Scientist: How does a nanobody grip a surface where greasy side chains lie among charged ones? This site on a Desulfosarcina polyketide cyclase mixes leucines, methionines and aromatics with glutamates, which are costly to bury without a polar partner.

The target is: MTPFKAERVVRTYTMTVCAPPADVFPLLCPVREYEWIEPWSCDMIFSAGGMAENNAVFKTHFPAQGGQETWIVCRYEKDRAIEFIRLVPDLKVNRLDLSLTAQGGGTVLTWTHTYTGLSEPGNQWIRALTDEAFRSEKAALERMLDHYLKTGTMLKMADLDLETDPYAR

The starting nanobody is: QVQLQESGGGLVQAGGSLRLSCAASGYPVQDAINGWYRQAPGKEREFVAAILPFLFTFYADSVKGRFTISRDNAKNTVYLQMNSLKPEDTAVYYCAAIKLADDRKGYWGQGTQVTVSS

A model of the two together, with the target as the first chain:
Amino acid sequence: MTPFKAERVVRTYTMTVCAPPADVFPLLCPVREYEWIEPWSCDMIFSAGGMAENNAVFKTHFPAQGGQETWIVCRYEKDRAIEFIRLVPDLKVNRLDLSLTAQGGGTVLTWTHTYTGLSEPGNQWIRALTDEAFRSEKAALERMLDHYLKTGTMLKMADLDLETDPYAR
Amino acid sequence: QVQLQESGGGLVQAGGSLRLSCAASGYPVQDAINGWYRQAPGKEREFVAAILPFLFTFYADSVKGRFTISRDNAKNTVYLQMNSLKPEDTAVYYCAAIKLADDRKGYWGQGTQVTVSS
């Protein structure tokens, strides 16, 4: 029998938004993501302050992730960085590192995901996560965040205006 | 070379169900945002549902709880399951693909008619 060998993939996405880190960082929170990520839902398990904080624990259930995820905030540096461990038992670990750097009155926000398979199905999930798929999903998040920072309102998918539609010639 | 072909439209009585299919070619459906839009006569096109590669599905408020978007990566096909149909759901339904990482270029199918009778 071949011993299990975990696979690992690192994916990184960098966005630039027109607001300083003090305005961006609070939105990187499971309670605040209800304000700018339309389908967001979570179950807060523990947070002394009721929001993101070091050692906060919450759960999400997004079927495309392969199961329920437990999130642990493992690094919290106000306005500079927040890091989560996201676990789906017996499937995969996703270490999510969000770092913020001030730039010209705005923020450079970098999302780094380190995915590690915990089983052969987890390795298969990781192989299916192509760079194109990853970048497509992060580009949607960038648009949602930038819209919220500019308008104070959620970008709903219904409001997306596409350049190419069936009426264009 | 991206092509999207819808099927599964038709006439159905109110309260009924239909499943729309969108067969995609020229890209893997799991690599893009795939969605459904609709246009009723005399109205602007409106968003119905979208599925992102790995995390989120989105629905218009008017269809939440009744419609479900899904994807079969092996068949490179996106689906829209429509339950509890109402006459207001009558429209041409368009499949769309959005590659936001590639300057938000959108691709559209030709549409399939859904007609819901009272």
């Amino acid at each position: 029998m071949t011993p299990f060998k975990a696979e690992r993939v690192v994916r990184t996405y960098t966005m630039t938004v027109c607001a300083p880190p003090a305005d961006v960082f609070p939105l990187l929170c499971p309670v605040r993501e209800y304000e700018w990520i339309e389908p967001w839902s979570c179950d807060m398990i523990f947070s002394a302050g009721g929001m993101a904080e070091n050692n906060a624990v919450f759960k999400t259930h997004f079927p495309a992730q392969g199961g329920q995820e437990t999130w642990i905030v493992c690094r919290y540096e106000k306005d500079r960085a927040i890091e989560f461990i996201r676990l789906v038992p017996d499937l995969k670990v996703n270490r999510l590192d969000l770092s913020l750097t001030a730039q010209g009155g705005g923020t450079v926000l970098t999302w780094t995901h380190t995915y590690t398979g915990l089983s052969e199905p987890g390795n298969q999930w990781i192989r299916a996560l192509t760079d194109e798929a990853f970048r497509s999903e992060k580009a949607a998040l960038e648009r949602m965040l930038d819209h919220y920072l500019k308008t104070g309102t959620m970008l709903k998918m219904a409001d997306l205006d596409l350049e190419t539609d069936p009426y264009a010639r | 070379q991206v092509q999207l072909q819808e099927s599964g439209g038709g006439l159905v009585q109110a309260g009924g169900s239909l499943r729309l299919s969108c067969a995609a070619s020229g890209y893997p459906v799991q690599d893009a945002i795939n969605g459904w839009y609709r246009q009723a006569p005399g109205k602007e096109r409106e968003f119905v549902a979208a599925i992102l590669p790995f995390l989120f599905t989105f629905y218009a408020d008017s269809v939440k709880g009744r419609f479900t978007i899904s994807r079969d990566n092996a068949k490179n096909t996106v689906y829209l399951q429509m339950n509890s149909l109402k006459p207001e759901d009558t429209a041409v339904y368009y499949c769309a693909a959005i590659k936001l990482a590639d300057d938000r270029k959108g691709y559209w199918g030709q549409g399939t008619q859904v007609t819901v009778s009272s």

Colleague: The structures and binding effects, however plausible, are computed predictions rather than measurements. Numbering runs sequentially along each chain, not by an antibody scheme. Every swap is in the binder, and each variant is built on and compared with the best design so far, the reference.

Scientist: Should G106->P go into the affinity-maturation round?

Colleague: Yes; it is predicted to boost binding. Glycine at this CDR3 position only grazes target T164, whereas proline rests against target L162. The added nonpolar surface probably helps, perhaps along with a stiffer backbone. This variant becomes the reference.

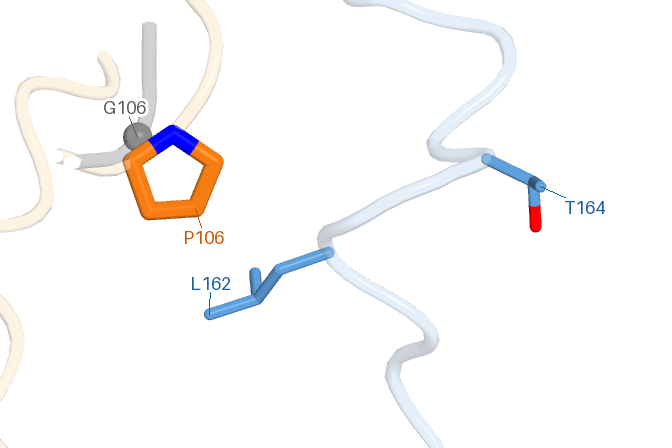
G106->P beside target L162 and T164, with the old residue in gray, the new in orange and the target's in blue. Only one of the repeated predictions is pictured each time, with dashes for its possible hydrogen bonds; a bond that most other predictions lack is treated as absent in the text.

Scientist: Is the variant with Q30->G, D31->N, D103->R and P106->A better, worse or a tie?

Colleague: A predicted tie, so the reference stays. In CDR1, N31 keeps the hydrogen bond to target T130 but loses the backbone bond to S136, and position 30 remains peripheral. In CDR3, A106 still meets target L162, while R103 gives up a salt bridge to target R143, suggesting that bridge is dispensable.

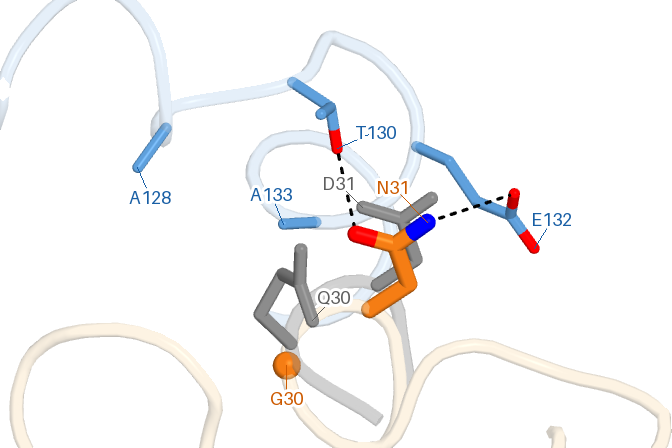
D31->N and Q30->G near target A128, T130, E132 and A133.

Scientist: What consequence does A32->Y have for binding?

Colleague: Essentially none is predicted, and alanine stays. It just brushes target S136 from CDR1, and the larger tyrosine finds no lasting partner.

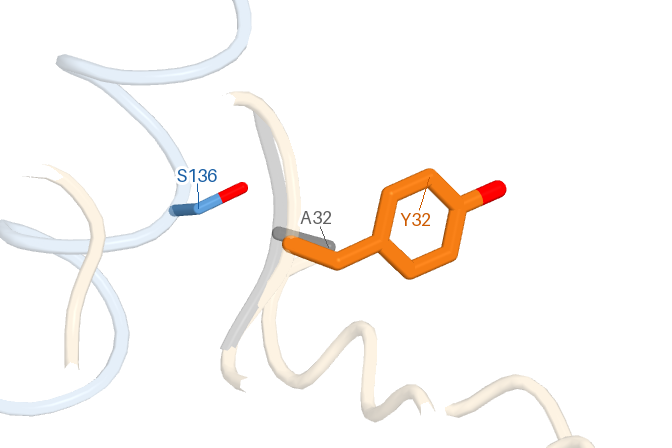
A32->Y beside target S136.

Scientist: Would you keep or drop a variant with L52->V, F54->W, F58->Y and I98->F?

Colleague: Either way; modelled binding hardly shifts, so the reference stands. In CDR2, V52 withdraws from target E137, W54 loses backbone hydrogen bonds to target Q65 and E137, and Y58 loses target M144. In CDR3, F98 adds target M157 and L160 to its contact with L162. Gains and losses may cancel.

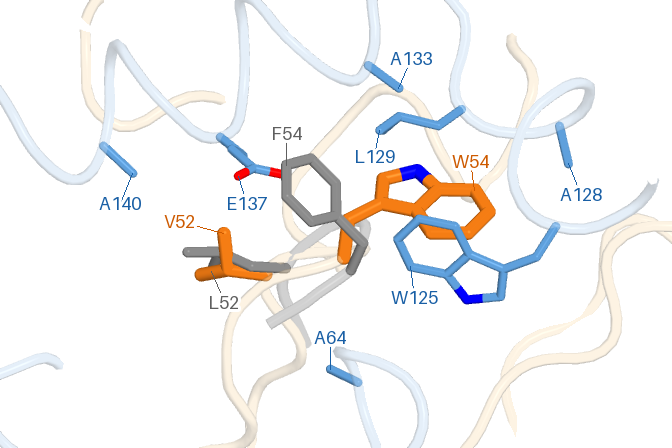
F54->W and L52->V with target W125, L129, A133, E137 and A140.

Scientist: Could you help me understand how F56->Y affects recognition?

Colleague: Predicted recognition suffers, so phenylalanine stays. This CDR2 ring nestles among target I37, P39, W40, F62 and L141. Tyrosine loses W40, L141 and the backbone hydrogen bond to target E137. Its hydroxyl is probably awkward in such a nonpolar pocket.

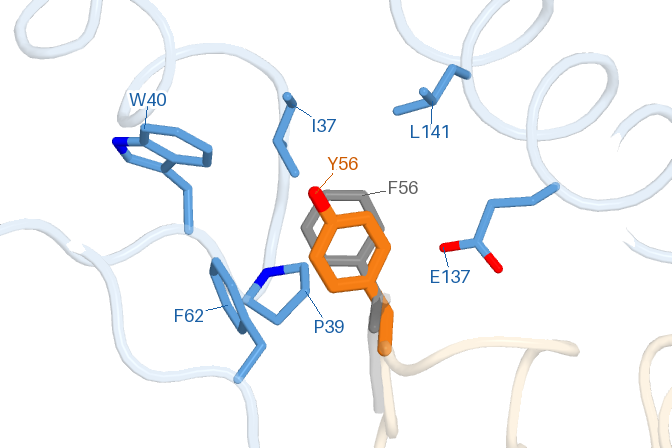
F56->Y among target I37, P39, W40, F62, E137 and L141.

Scientist: Should L55->H, K99->S, D103->Y and P106->Y go forward together?

Colleague: No; they are predicted to undermine binding severely. In CDR2, H55 stays against target F62 and hydrogen-bonds to Q65. In CDR3, S99 loses a faint touch on target E132, Y103 trades the salt bridge for simple contact with target R143, and Y106 still meets target L162. These modest changes don't explain so large a drop.

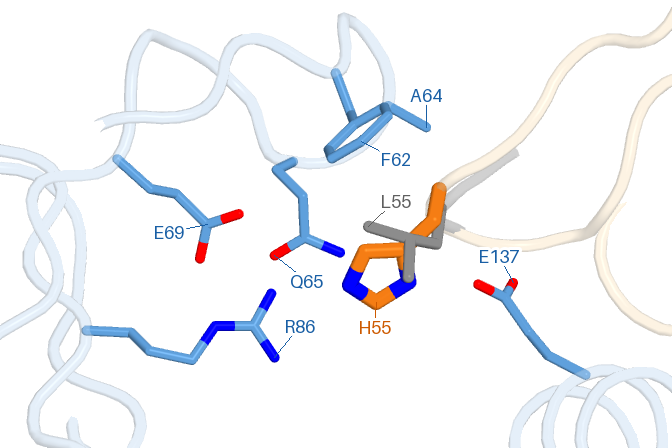
L55->H near target F62, Q65 and E137.

Scientist: How would you tag P53->I: better, worse or tie?

Colleague: Far worse, by prediction. The CDR2 proline lies against target A133 and E137, and with isoleucine the binder cannot be placed reliably. Proline restricts the backbone, so it may hold the turn that presents its neighbours to the target. It stays.

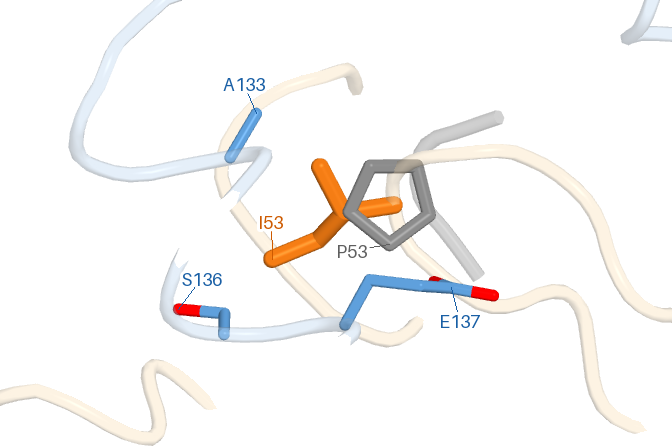
The site of P53->I, with target A133, S136 and E137.

Scientist: What do A32->R, F56->Y, D102->F and P106->Y do to binding?

Colleague: Computed binding becomes much weaker, so none is kept. Y56 again loses part of its pocket, R32 and F102 find no stable partner, and Y106 remains against target L162. Binder D31 also loses its backbone bond to target S136. F56->Y is unfavorable alone and probably contributes, but the further drop can't be assigned.

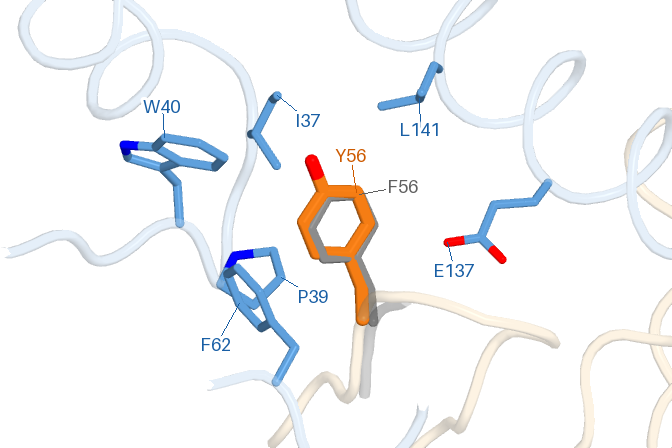
F56->Y in this variant, with target I37, P39, W40, F62 and L141.

Scientist: Keep or drop I33->L, A50->P, P53->S and D102->V?

Colleague: Drop them; predicted binding suffers badly, with no trustworthy complex to inspect. In the reference, CDR1's I33 skims target S136 and A140, CDR2's A50 touches target M157, and CDR3's D102 sits near the like-charged target E132. Removing the proline at 53 is a plausible cause, though adding one at 50 could also distort CDR2.

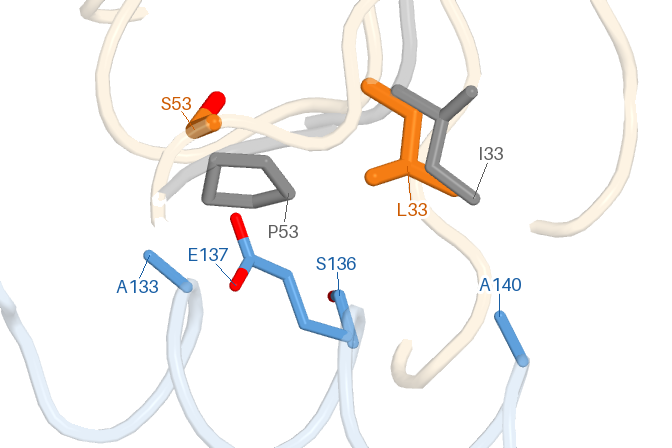
The sites of P53->S and I33->L, with target A133, S136, E137 and A140.

Scientist: I wonder how Q30->Y, D31->Y, A101->E and P106->W affect recognition.

Colleague: It is predicted to suffer greatly, and the reference holds. Y31 loses the hydrogen bond to target T130, Y30 makes only glancing contacts, and E101 in CDR3 has no steady partner. W106 gains target L160 and a hydrogen bond to the backbone of D161, so extra contacts at one position don't guarantee a better design.

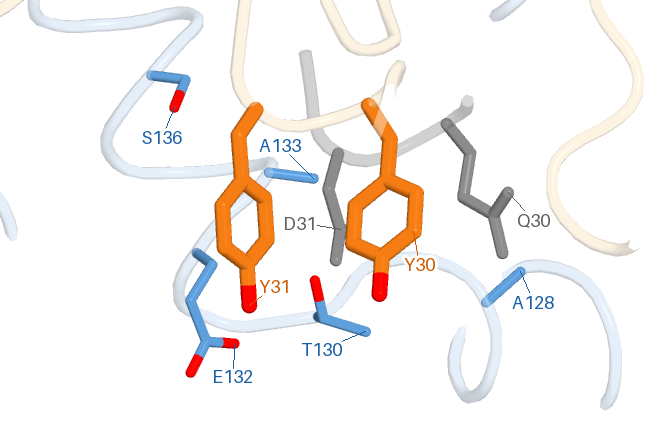
D31->Y and Q30->Y near target T130, E132, A133 and S136.

Scientist: Do D31->Q, F54->N, F58->L and Y59->F belong in the maturation round?

Colleague: No; expected binding falls sharply, and no convincing arrangement emerges. In the reference, F54 covers target W125, L129 and F134, while F58 lies across target E38, P39, M144 and M157. Neighbouring Y59 hardly participates. Replacing the rings at 54 and 58 may strip away hydrophobic support, although no swap is isolated.

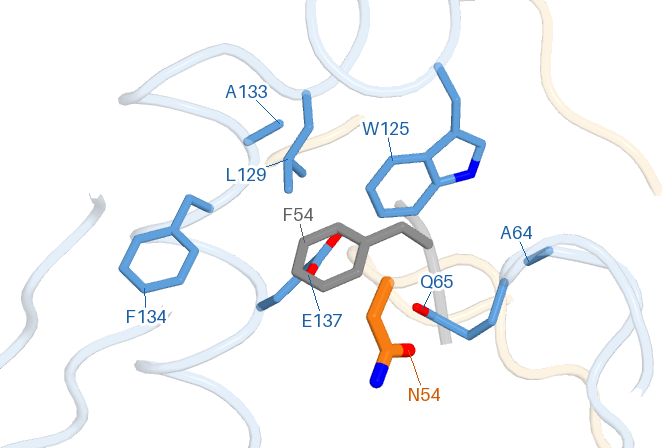
The site of F54->N, with target Q65, W125, L129, F134 and E137.

Scientist: Better, worse or tie for A50->D, L55->V, F58->I and D103->T?

Colleague: Much worse in the prediction, with no dependable binding geometry. Aspartate at 50 would put a charge beside target M157, and branching near the backbone at 55 and 58 might spoil the fit against target F62 and P39. Those are only inferences from the reference, which stays.

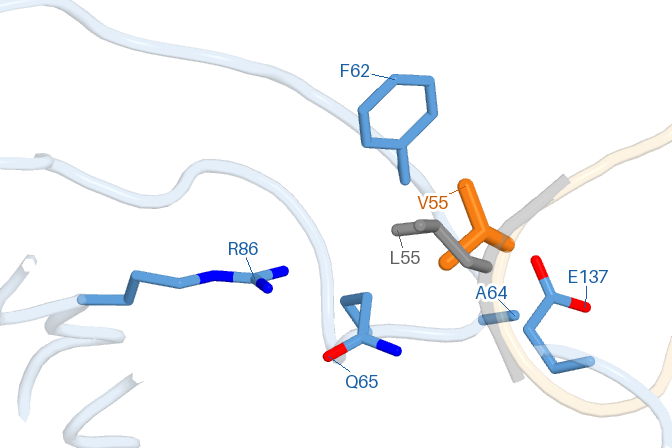
The site of L55->V, with target F62, Q65 and E137.

Scientist: What follows for binding from D31->R, L52->K, L55->R and D103->T?

Colleague: It is predicted to become far weaker, so they are discarded. Positive charges might seem suited to target E132 and E137, but the binder's placement becomes uncertain. The leucines at 52 and 55 sit against the target, where long charged replacements may shed water without forming good salt bridges.

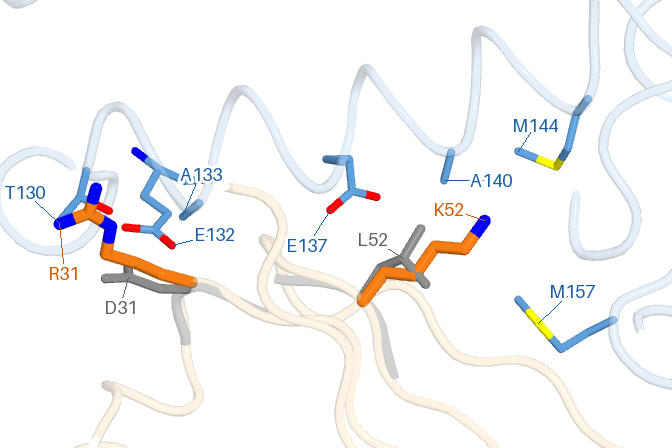
D31->R and L52->K, with the variant laid onto the earlier design's pose, near target T130, E132, E137 and M157.

Scientist: Would you keep F54->Y, F58->Y, D102->A and R104->L, or drop them?

Colleague: Drop them; modelled binding suffers heavily. Y54 loses target W125, Y58 loses target M144, and binder F56 loses target W40. In CDR3, removing the like charge near target E132 and bringing L104 against target R143 don't compensate. Y58 also appears in an earlier tie, so I suspect the hydroxyl at 54, without proof.

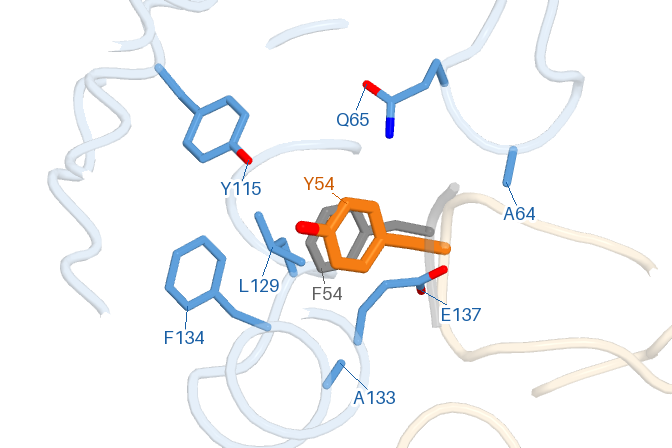
F54->Y near target Q65, L129, A133, F134 and E137.

Scientist: Help me understand the effect of I98->D on recognition.

Colleague: Computed recognition suffers, so isoleucine stays. It leans on target L162, which aspartate scarcely reaches, and binder F56 also loses target W40. A carboxylate is probably a poor neighbour for that leucine.

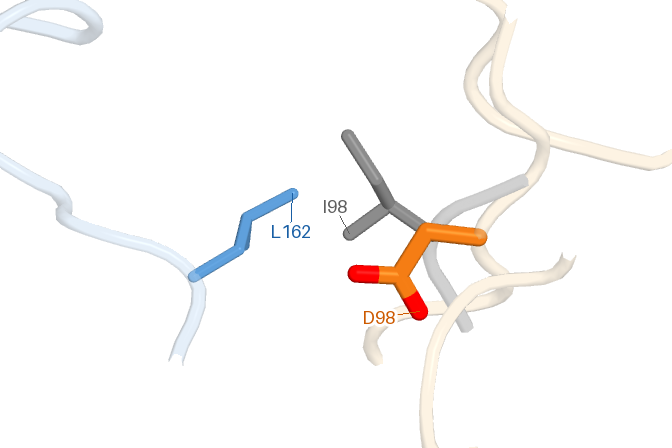
I98->D beside target L162.

Scientist: Should F54->I go into the maturation round?

Colleague: Yes; it is expected to strengthen binding, and it joins the reference. Isoleucine keeps the backbone hydrogen bonds to target Q65 and E137 and still touches W125, L129 and F134, losing A133. Binder D31 gains contact with target T130. A compact hydrophobe may fit more comfortably, though the contacts don't clearly explain the gain.

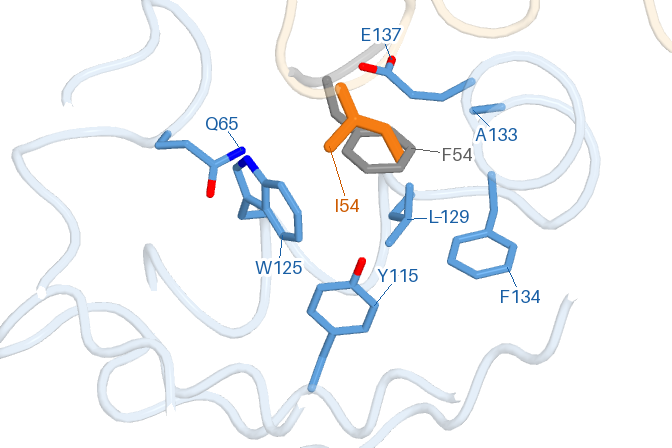
F54->I among target Q65, W125, L129, A133, F134 and E137.

Scientist: Tag the variant with L52->W, L55->T, I98->Y and R104->G: better, worse or tie?

Colleague: Better, by prediction, making it the reference. W52 reaches beyond target E137 to A140, L141, M144 and M157. T55 stays against target F62 while adding side-chain hydrogen bonds to Q65 and E137. Y98 adds target M157 to L162, and position 104 has no lasting contact either way. Fuller hydrophobic coverage and satisfied polar groups probably help, but no single swap earns the credit.

Meanwhile, I54 loses its backbone bond to target Q65, and F56 its bond to target E137. F56 now has the same partners that Y56 had, so lost contacts alone may not explain tyrosine's penalty.

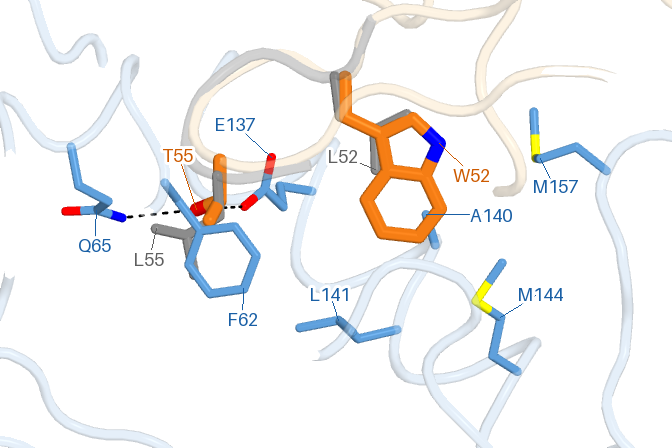
L55->T and L52->W with target F62, Q65, E137, A140, L141, M144 and M157.

Scientist: Which design comes out best overall?

Colleague: This one, carrying L52->W, F54->I, L55->T, I98->Y, R104->G and G106->P. It is predicted to bind far better than the start, with a confidently modelled interface.

Its sequence is: QVQLQESGGGLVQAGGSLRLSCAASGYPVQDAINGWYRQAPGKEREFVAAIWPITFTFYADSVKGRFTISRDNAKNTVYLQMNSLKPEDTAVYYCAAYKLADDGKPYWGQGTQVTVSS

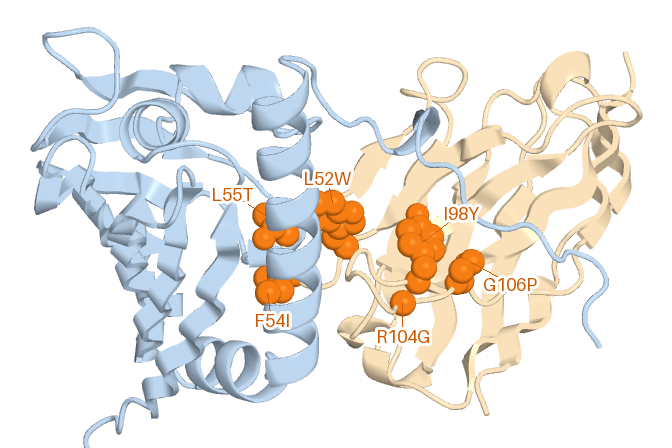
The whole final complex, with the target pale blue, the binder pale orange and side chains that differ from the start as orange spheres.

Scientist: So what does this target want from a binder?

Colleague: The predictions favor a CDR2 that covers nonpolar patches while offering hydrogen bonds to target E137. Single swaps support proline at 53, isoleucine at 54 and phenylalanine over tyrosine at 56. A large aromatic at 52 and a small hydrogen-bonding residue at 55 are favored as part of a group, and an aromatic remains at 58.

Around target L162, they favor a hydrophobic or aromatic residue at binder position 98, alongside framework Y37 and W108. Proline is favored over glycine at 106, ending up against target E163, while binder D31 supplies a hydrogen bond to target T130.

They argue against replacing P53, adding a hydroxyl at 56 or putting an acid at 98. Less certainly, because those swaps come in groups, they also disfavor charges at 50, 52 and 55 and polar side chains at 54.